Target, prefoldin subunit 1 from Galdieria: MEETVGQLRKEDLQRLYELQRHIYTLASQIESLEREKRIKEITLQQLQASTHHKPTVYQSVGRLFVLEDYDTLISSLNKEMEILGEQIRTKQKLKSQFEAKWESSRLTSVPKT

Starting antibody Fv, numbered sequentially along each chain: VH: EVQLVESGGGLVKPGGSLKLSCTASGFTFSDYDMSWVRQTPEKRLEWVAFISAGGALTYYPDTVKGRFTISRDNAENTLYLQMSSLKSEDTAIYYCAREEDNSFDYWGLGTTLTVSS VL: DIQMTQSPSSLSASLGGRVTITCKASQDILDIVAWYQHKPGKGPRLLIHYDFTLQPGIPSRFSGSGSGRDYSFSISNLEPEDVATYYCLQNYYGPSFGAGTKLELK

The predicted pose of the binder on its target:
């Protein structure tokens, strides 16, 4: 009886540890994705500010070529930020599910007085 | 009431193409991730495509990657599956499925694709 | 990809009886398993989603359990409407289904 209860507690604690590892991994992945998205946001702001201040510099040397690269670059940055946003949302959803399971398992694994 | 209605199935020769549609009603379509799942003649269920609520993120199993393209039009509440380079093993009933809590909580009735000479 | 090995492939049982279907995952799926009922001419019906939670409107005679790689689904007090094919789904490592279990009544 006592040995069976001890084994159940040990298995419950191991499961909680595994959940915590997965929660931590997801949190780390989310932070990395959020940083990548912020870098792209800053890059977009810098491109828009630079090009806005110097439109005439591109007229005589290759303005049409630069404008096509600019539009393509802006579109690519926006699309990449959308992908990152949806990746973050998907991982946050999974992380929340693991957090809920961790909390539920923690409460049922600890004896109450 | 949640409703998903698939259409566009039919008979196609190997190497051919076909586009399936799924019209959604009874829920805010743009809030939900969506998938296509098929049932083979052997009664196996196979997931074939995923698209995120906003449409920016898509995933496919290796069996269809490069041949199938999932898309959505959130303004028209419609999900699509463009299939090309069709093979006989793509013969199946194709279901539109809504994702919730790591599962497919609502499915349509399916539309049948037959790939045959 | 994760394989879900479902057994048995078919099953025959009496009204009012109890049946159990198992799915074994090729690796730990952290209880992210769902169970479906499928009848010809209809779409699959979600019965139980992750953490063994019954969908709203599903009778309590349906139940799920398991951990790690080993999962079970049971129907007690079998009724005629339970004649169907049943599937497990894991969706922790991208969705994959078990091969199905066809349930018939004697």
């Amino acid at each position: 009886m006592e040995e069976t209860v001890g084994q159940l507690r040990k298995e419950d604690l191991q499961r909680l540890y595994e959940l915590q590892r997965h929660i931590y991994t997801l949190a780390s992945q989310i932070e990395s994705l959020e940083r990548e998205k912020r870098i792209k946001e800053i890059t977009l702001q810098q491109l828009q500010a630079s090009t806005h201040h110097k439109p005439t510099v591109y007229q005589s040397v290759g303005r049409l070529f630069v404008l096509e690269d600019y539009d393509t670059l802006i579109s690519s940055l926006n699309k990449e930020m959308e992908i990152l946003g949806e990746q973050i949302r998907t991982k946050q959803k999974l992380k929340s599910q693991f957090e809920a399971k961790w909390e539920s398992s923690r409460l049922t694994s600890v004896p109450k007085t | 009431e949640v409703q998903l209605v698939e259409s566009g199935g039919g008979l196609v020769k190997p190497g051919g193409s076909l586009k399936l549609s799924c019209t959604a009603s009874g829920f805010t379509f743009s809030d939900y991730d969506m998938s296509w799942v098929r049932q083979t003649p052997e009664k196996r269920l196979e997931w074939v495509a995923f698209i995120s609520a906003g449409g920016a993120l898509t995933y496919y199993p290796d069996t269809v990657k490069g041949r199938f393209t999932i898309s959505r039009d959130n303004a028209e509440n419609t999900l699509y599956l463009q299939m090309s380079s069709l093979k006989s093993e793509d013969t199946a009933i194709y279901y539109c499925a809504r994702e919730e809590d790591n599962s497919f909580d609502y499915w349509g009735l399916g539309t049948t694709l037959t790939v045959s000479s | 990809d994760i394989q879900m090995t479902q057994s048995p492939s078919s099953l025959s049982a009496s009204l009012g009886g109890r049946v159990t279907i198992t799915c074994k995952a090729s690796q730990d799926i952290l209880d992210i398993v769902a169970w479906y009922q499928h009848k010809p001419g209809k779409g699959p019906r979600l019965l139980i989603h992750y953490d063994f939670t019954l969908q709203p409107g599903i009778p309590s005679r349906f139940s799920g359990s398991g951990s790690g790689r080993d999962y079970s689904f049971s129907i007690s007090n079998l009724e005629p409407e339970d004649v169907a094919t049943y599937y497990c789904l894991q969706n922790y490592y991208g969705p994959s289904f078990g091969a199905g279990t066809k349930l018939e009544l004697k």

All structures here, and all gains or losses in binding, are computed rather than measured.

Trial 1. Heavy-chain S52->T / light-chain D28->H is likely detrimental to binding relative to the starting design, which remains the parent. Heavy-chain S52 in CDR-H2 sits against target E86 and hydrogen-bonds to it, while light-chain D28 in CDR-L1 has no stable contact. The variant cannot be placed reliably on the target. Threonine keeps the hydroxyl, but its extra methyl may crowd a close fit; the histidine could also contribute.

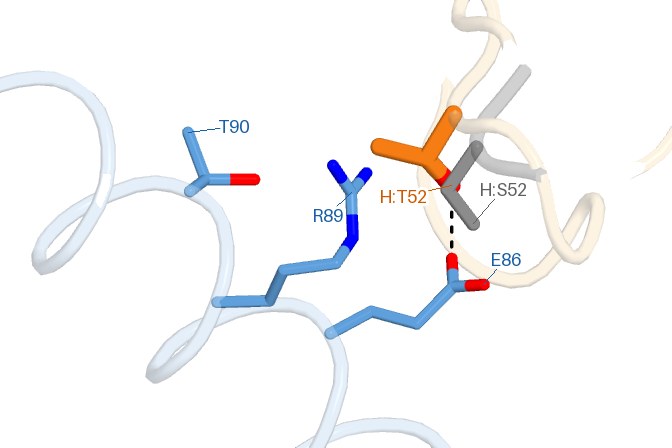
Heavy-chain S52->T, with the old side chain in gray, the new one in orange, and target E86, R89 and T90 in blue. Throughout, dashed lines are the polar contacts of just the one model drawn; the text counts only contacts that most of the models share.

Trial 2. As far as predicted binding goes, light-chain L30->M / D31->E is beneficial, and the variant becomes the parent. In CDR-L1, leucine rests on target H22 and F98. The longer, more flexible methionine keeps these and also reaches target R15 and L19. Glutamate preserves aspartate's salt bridges to target R15 and K101, while heavy-chain A56 loses touch with target E86. Broader packing plausibly helps, though the swaps are not tested separately.

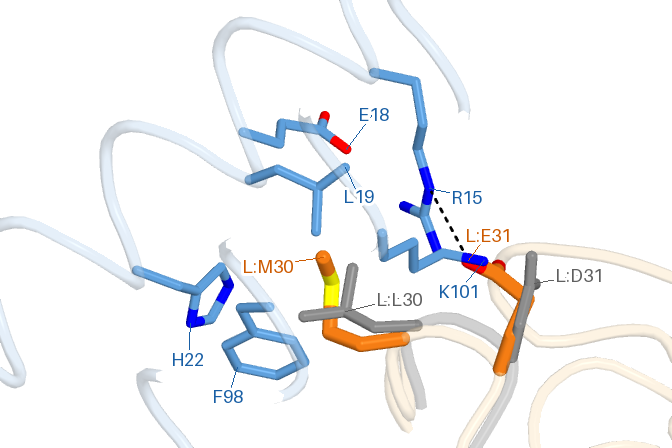
Light-chain L30->M / D31->E with target R15, E18, L19, H22, F98 and K101.

Trial 3. Swap in light-chain E31->N / Y50->E and the Fv ends up a much weaker predicted binder, so the parent stays. Light-chain E31 pairs with target R15 and K101, and Y50 in CDR-L2 lies against target Q97. No dependable bound structure emerges for the variant. Neutral asparagine cannot form salt bridges and glutamate lacks tyrosine's broad ring, so either loss could matter.

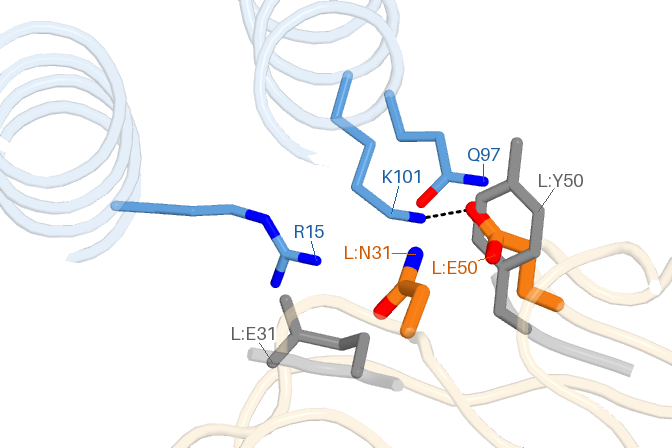
Light-chain E31->N / Y50->E with target R15, Q97 and K101.

Trial 4. Flag on heavy-chain A56->L / light-chain D51->E: a large predicted affinity loss. The parent is kept. Its A56 in CDR-H2 nestles against target E82 and I83, and its D51 in CDR-L2 forms a salt bridge with target K101. Both replacements are longer and may overfill their sites, but the variant's placement is too uncertain to show this.

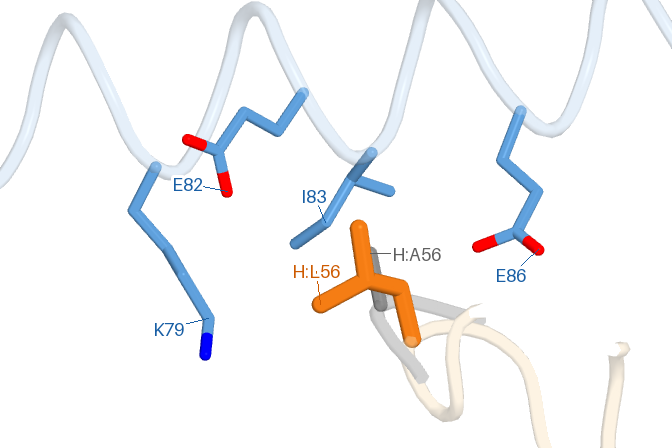
Heavy-chain A56->L near target K79, E82, I83 and E86.

Trial 5. Swapped into the parent, heavy-chain A56->V / D101->S impairs modelled binding and is dropped. Valine keeps alanine's contacts with target E82 and I83 and adds E86. In CDR-H3, position 101 only grazes target Q97, whether aspartate or serine. The contacts do not explain the loss.

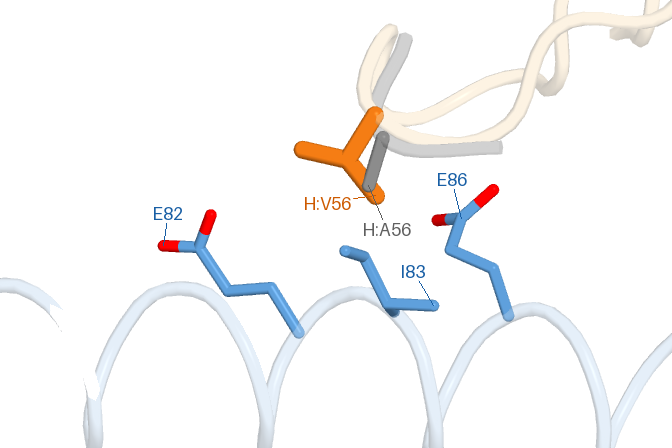
Heavy-chain A56->V beside target E82, I83 and E86.

Trial 6. Light-chain Y93->N is predicted to benefit binding relative to the parent, and is carried forward. Neither residue at this CDR-L3 position holds a lasting contact with the target. Elsewhere, light-chain Y50 gains packing against target F98 as light-chain Y92 loses it, and light-chain D51 settles against target K101. The effect appears indirect, perhaps because the smaller side chain lets neighbouring loops adjust.

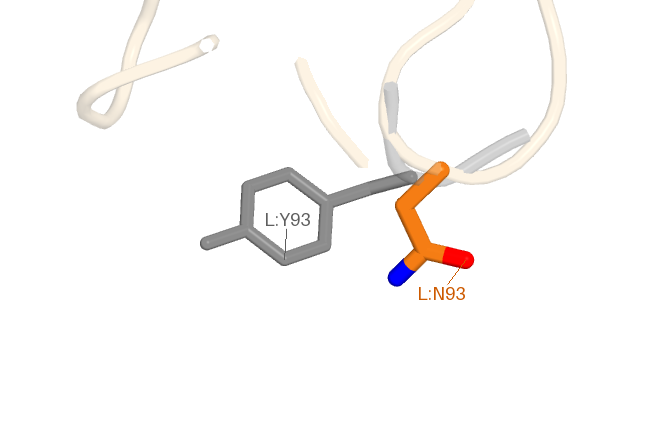
Light-chain Y93->N, with no target residue near enough to draw.

Trial 7. For computed binding, heavy-chain G55->T / L57->F is strongly detrimental, and the parent stands. In CDR-H2, G55 just brushes target E86, while L57 lies along target E86 and Q87 and makes a backbone hydrogen bond to E86. The variant finds no reliable binding position. Threonine may restrict a turn that relies on glycine's flexibility, or the phenyl ring may fit poorly in leucine's place.

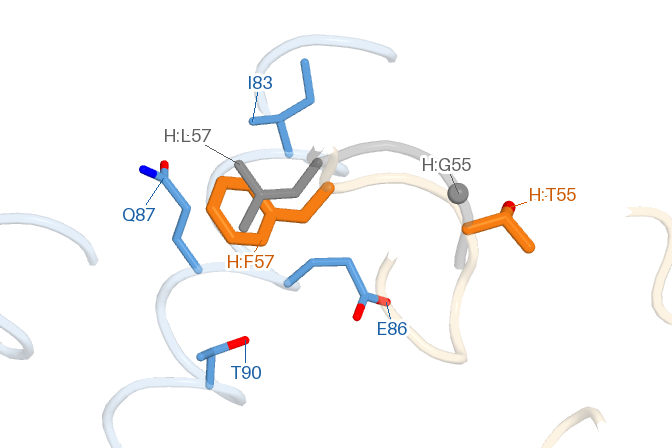
Heavy-chain G55->T / L57->F with target I83, E86, Q87 and T90.

Trial 8. Swap in heavy-chain T58->Q / N102->S and the Fv ends up a stronger predicted binder, making it the new parent. Position 58 in CDR-H2 has no persistent target contact before or after. In CDR-H3, serine keeps asparagine's hydrogen bond to target Q97 with a shorter side chain. Heavy-chain A56 regains contact with target E86, but hydrogen bonds from heavy-chain L57 to target E86 and heavy-chain D101 to target Q97 disappear, as does light-chain Y50's contact with target F98. This mixed exchange does not clearly account for the gain.

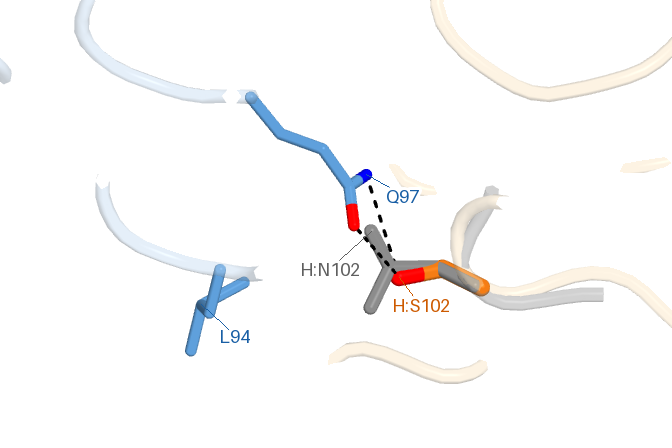
Heavy-chain N102->S beside target L94 and Q97.

Trial 9. Flag on heavy-chain G54->R / heavy-chain S103->A / light-chain G94->L: a predicted affinity gain. All three enter the parent. Arginine in CDR-H2 keeps glycine's backbone hydrogen bond to target E86 and adds packing against it. A positive charge should suit this acidic patch, although no salt bridge appears. The other swaps, in CDR-H3 and CDR-L3, do not steadily touch the target. Hydrogen bonds form from the heavy-chain A53 backbone to target E86 and from light-chain framework S67 to target R15. Light-chain Y50 returns to target F98, while light-chain E31 loses its packing against target K101. No single swap can be credited.

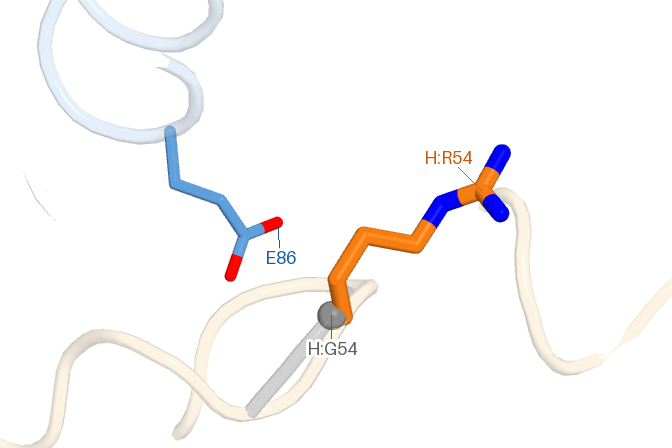
Heavy-chain G54->R beside target E86.

Trial 10. Swapped into the parent, heavy-chain S52->A / light-chain E31->S / light-chain Y50->L sharply impairs predicted binding and is discarded. Alanine still touches target E86 but lacks the hydroxyl that bonded to it. Serine gives up the salt bridges to target R15 and K101 and only skims H22. Leucine keeps tyrosine's contacts with target Q97 and F98 but trades K101 for L94. Hydrogen bonds from heavy-chain A53 and D101 and light-chain S67 also go, though heavy-chain L57 regains its own. The loss of polar anchors on both chains is a likely cause.

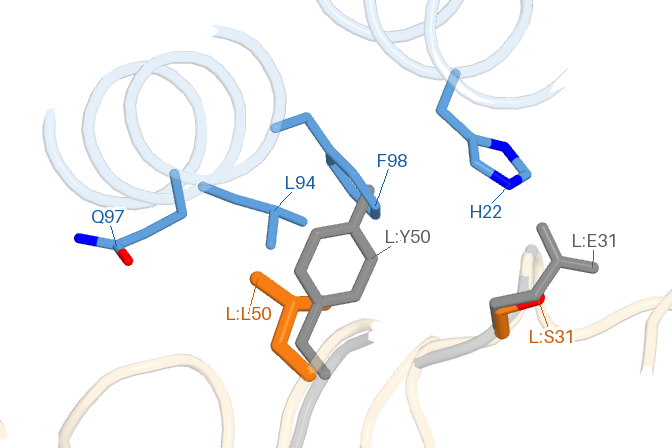
Light-chain E31->S / Y50->L with target H22, L94, Q97 and F98, the old binder laid onto the new pose.

Trial 11. Heavy-chain S102->Y / light-chain I32->L / light-chain Y50->F is expected to be detrimental to binding relative to the parent, which is retained. The new tyrosine gives up serine's hydrogen bond to target Q97, instead bonding to the backbone of target T90 and lying across T90, K93 and L94. Leucine in CDR-L1 meets target F98 as isoleucine does. Phenylalanine scarcely reaches target Q97, whereas light-chain Y50 covers Q97, F98 and K101. Hydrogen bonds from heavy-chain D31 to target R89 and light-chain S67 to target R15 vanish too. The added packing apparently does not repay these losses.

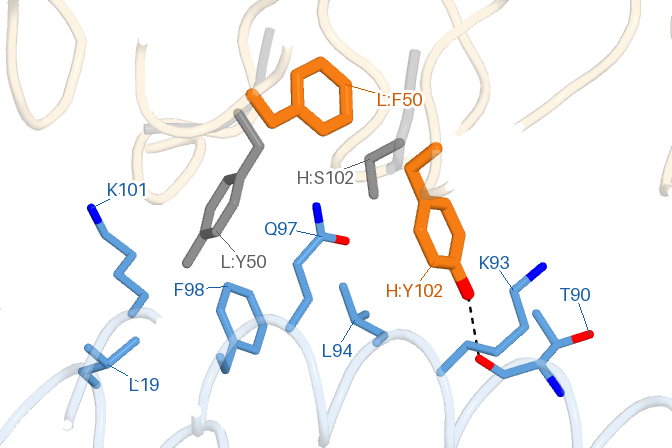
Heavy-chain S102->Y / light-chain Y50->F with target L19, T90, K93, L94, Q97, F98 and K101.

Trial 12. As far as modelled binding goes, heavy-chain D33->W / A56->T is highly detrimental, leaving the parent unchanged. D33 in CDR-H1 forms salt bridges with target R89 and K93. Heavy-chain A56 fits against target E82, I83 and E86, with its backbone bonded to E86. The variant's bound arrangement is unresolved. Tryptophan removes a complementary charge and adds considerable bulk, and branched threonine may crowd the target helix.

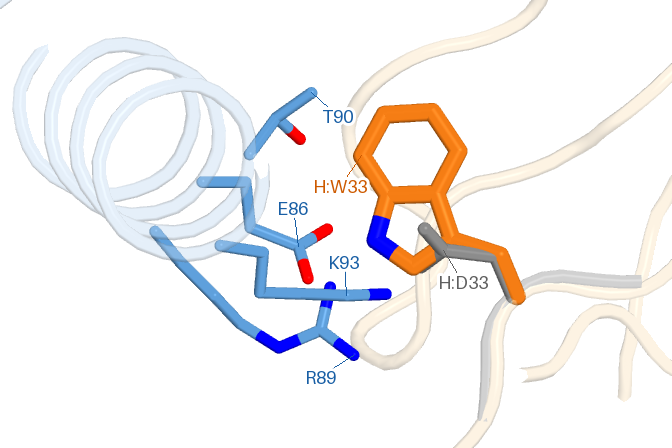
Heavy-chain D33->W with target E86, R89, T90 and K93, the variant laid onto the parent's pose.

Trial 13. Swap in heavy-chain S102->N / light-chain E31->D and the Fv ends up a weaker predicted binder, so neither reversion is kept. Asparagine still hydrogen-bonds to target Q97, but aspartate pairs only with target R15 and lets go of K101. Heavy-chain D101 loses its backbone bond to target Q97, and light-chain D28 loses a salt bridge it has acquired with target R15. Aspartate spans R15 and K101 in the starting design, so glutamate's extra reach may matter more in the present setting.

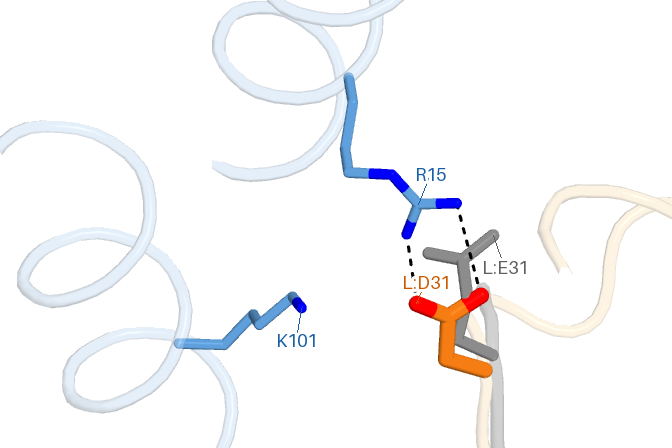
Light-chain E31->D with target R15 and K101.

Trial 14. Flag on heavy-chain S102->G / light-chain E31->D: a large computed affinity loss. The parent stays. This time aspartate holds target K101 and releases R15, again suggesting limited reach. Glycine loses serine's hydrogen bond and hardly meets target Q97. Light-chain Y50 also leaves target F98 and K101, and heavy-chain D31 loses its backbone bond to target R89. Only heavy-chain position 102 differs from the previous trial, so the steeper drop points to glycine, perhaps through the missing bond or a looser loop.

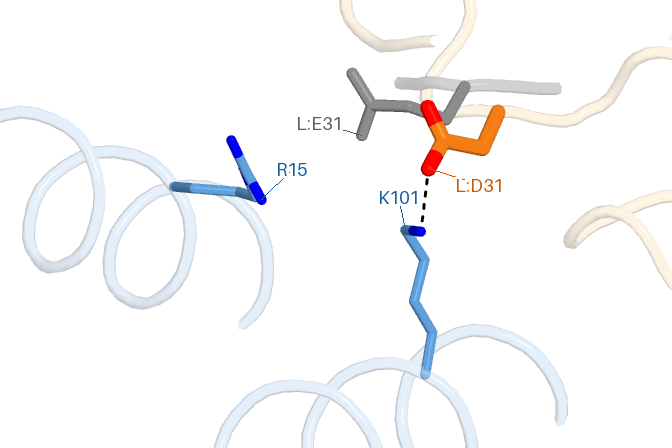
Light-chain E31->D alongside target R15 and K101.

Trial 15. Swapped into the parent, light-chain M30->F greatly impairs predicted binding and is not kept. Methionine touches target E18, L19, H22 and F98, whereas phenylalanine retains only H22 and F98. Light-chain D28 ends up near the like-charged target E18, light-chain Y50 loses target F98 and K101, and heavy-chain D101 loses its bond to target Q97, although light-chain Y92 picks up F98. The rigid ring probably cannot follow a surface that the flexible chain can, so hydrophobicity alone seems insufficient here.

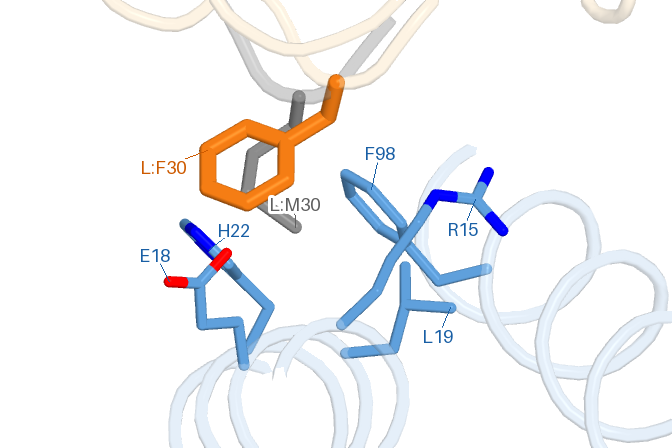
Light-chain M30->F among target R15, E18, L19, H22 and F98.

Trial 16. Heavy-chain L57->T is predicted to be very detrimental to binding relative to the parent, and is set aside. Leucine leans on target E86 and Q87, presumably against the carbon portions of their side chains. With threonine there is no trustworthy model of the complex. This lone swap suggests that a shorter, more polar residue cannot supply that cover.

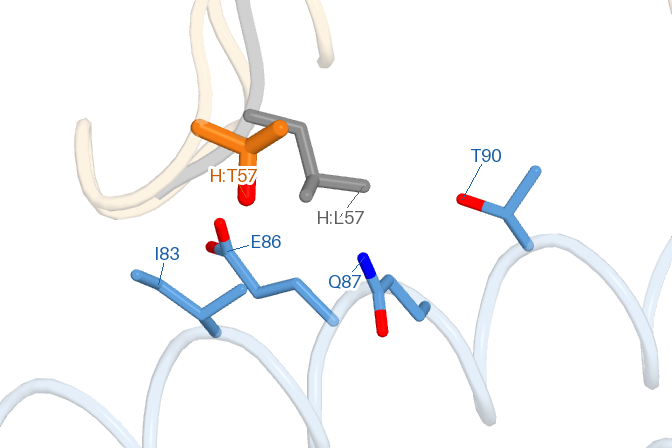
Heavy-chain L57->T near target I83, E86, Q87 and T90.

Trial 17. For expected binding, heavy-chain A53->K / heavy-chain D101->L / light-chain M30->Q is strongly detrimental, and the parent holds. Heavy-chain A53 and D101 bond through their backbones to target E86 and Q97 respectively, and light-chain M30 lies against target E18, L19, H22 and F98. The variant cannot be positioned with confidence. Glutamine has roughly methionine's length but may be too polar for that patch, and the heavy-chain swaps could distort their loops.

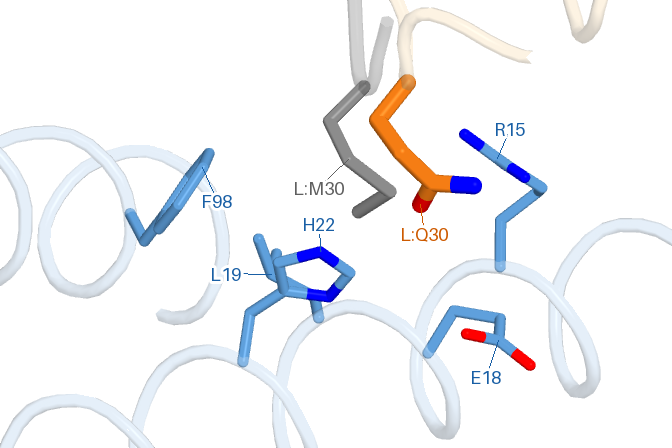
Light-chain M30->Q with target R15, E18, L19, H22 and F98, the variant laid onto the parent's pose.

The best design is the one from trial 9, predicted to bind far better than the start and with a confidently modelled interface. It carries heavy-chain G54->R / T58->Q / N102->S / S103->A and light-chain L30->M / D31->E / Y93->N / G94->L.

Final sequence: VH: EVQLVESGGGLVKPGGSLKLSCTASGFTFSDYDMSWVRQTPEKRLEWVAFISARGALQYYPDTVKGRFTISRDNAENTLYLQMSSLKSEDTAIYYCAREEDSAFDYWGLGTTLTVSS VL: DIQMTQSPSSLSASLGGRVTITCKASQDIMEIVAWYQHKPGKGPRLLIHYDFTLQPGIPSRFSGSGSGRDYSFSISNLEPEDVATYYCLQNYNLPSFGAGTKLELK

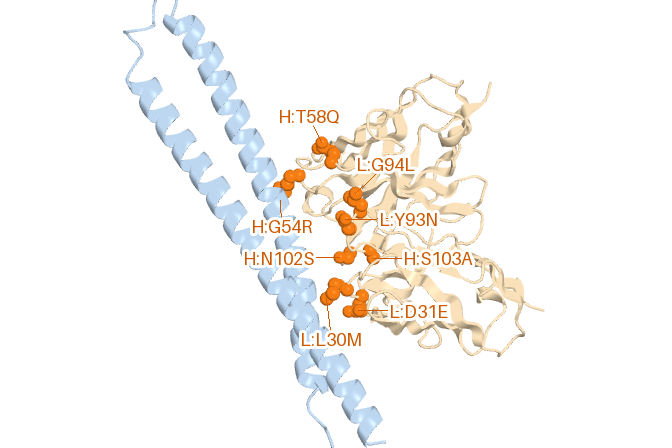
The whole final complex, with the target in pale blue, the binder in pale orange and the side chains that differ from the start as orange spheres.

On the heavy chain, the predictions favor a CDR-H2 that closely follows the target helix at E86. Heavy-chain S52 supplies a small hydroxyl side chain, the backbone of residues 53 to 56 adds hydrogen bonds, and R54 adds packing. Small residues at heavy-chain 55 and 56 and leucine at 57 are preferred. Further along, acidic heavy-chain D33 meets target R89 and K93, and a small polar residue at heavy-chain 102 bonds to target Q97.

On the light chain, they favor flexible, nonpolar M30 against target L19, H22 and F98, and acids facing the target's basic residues: E31 to span R15 and K101, D28 for R15, and D51 for K101. Light-chain I32 touches target F98, Y50 covers target Q97, F98 and K101, and Y92 bonds to target H22. Asparagine is preferred to tyrosine at light-chain 93, despite making no steady contact.

The clearest swaps to avoid are light-chain M30->F and heavy-chain L57->T, each tested alone. On the less direct evidence of combined swaps, the predictions also disfavor enlarging heavy-chain G55 or A56, replacing heavy-chain D33, heavy-chain S52 or light-chain Y50, shortening or neutralizing light-chain E31, and putting glycine or tyrosine at heavy-chain 102.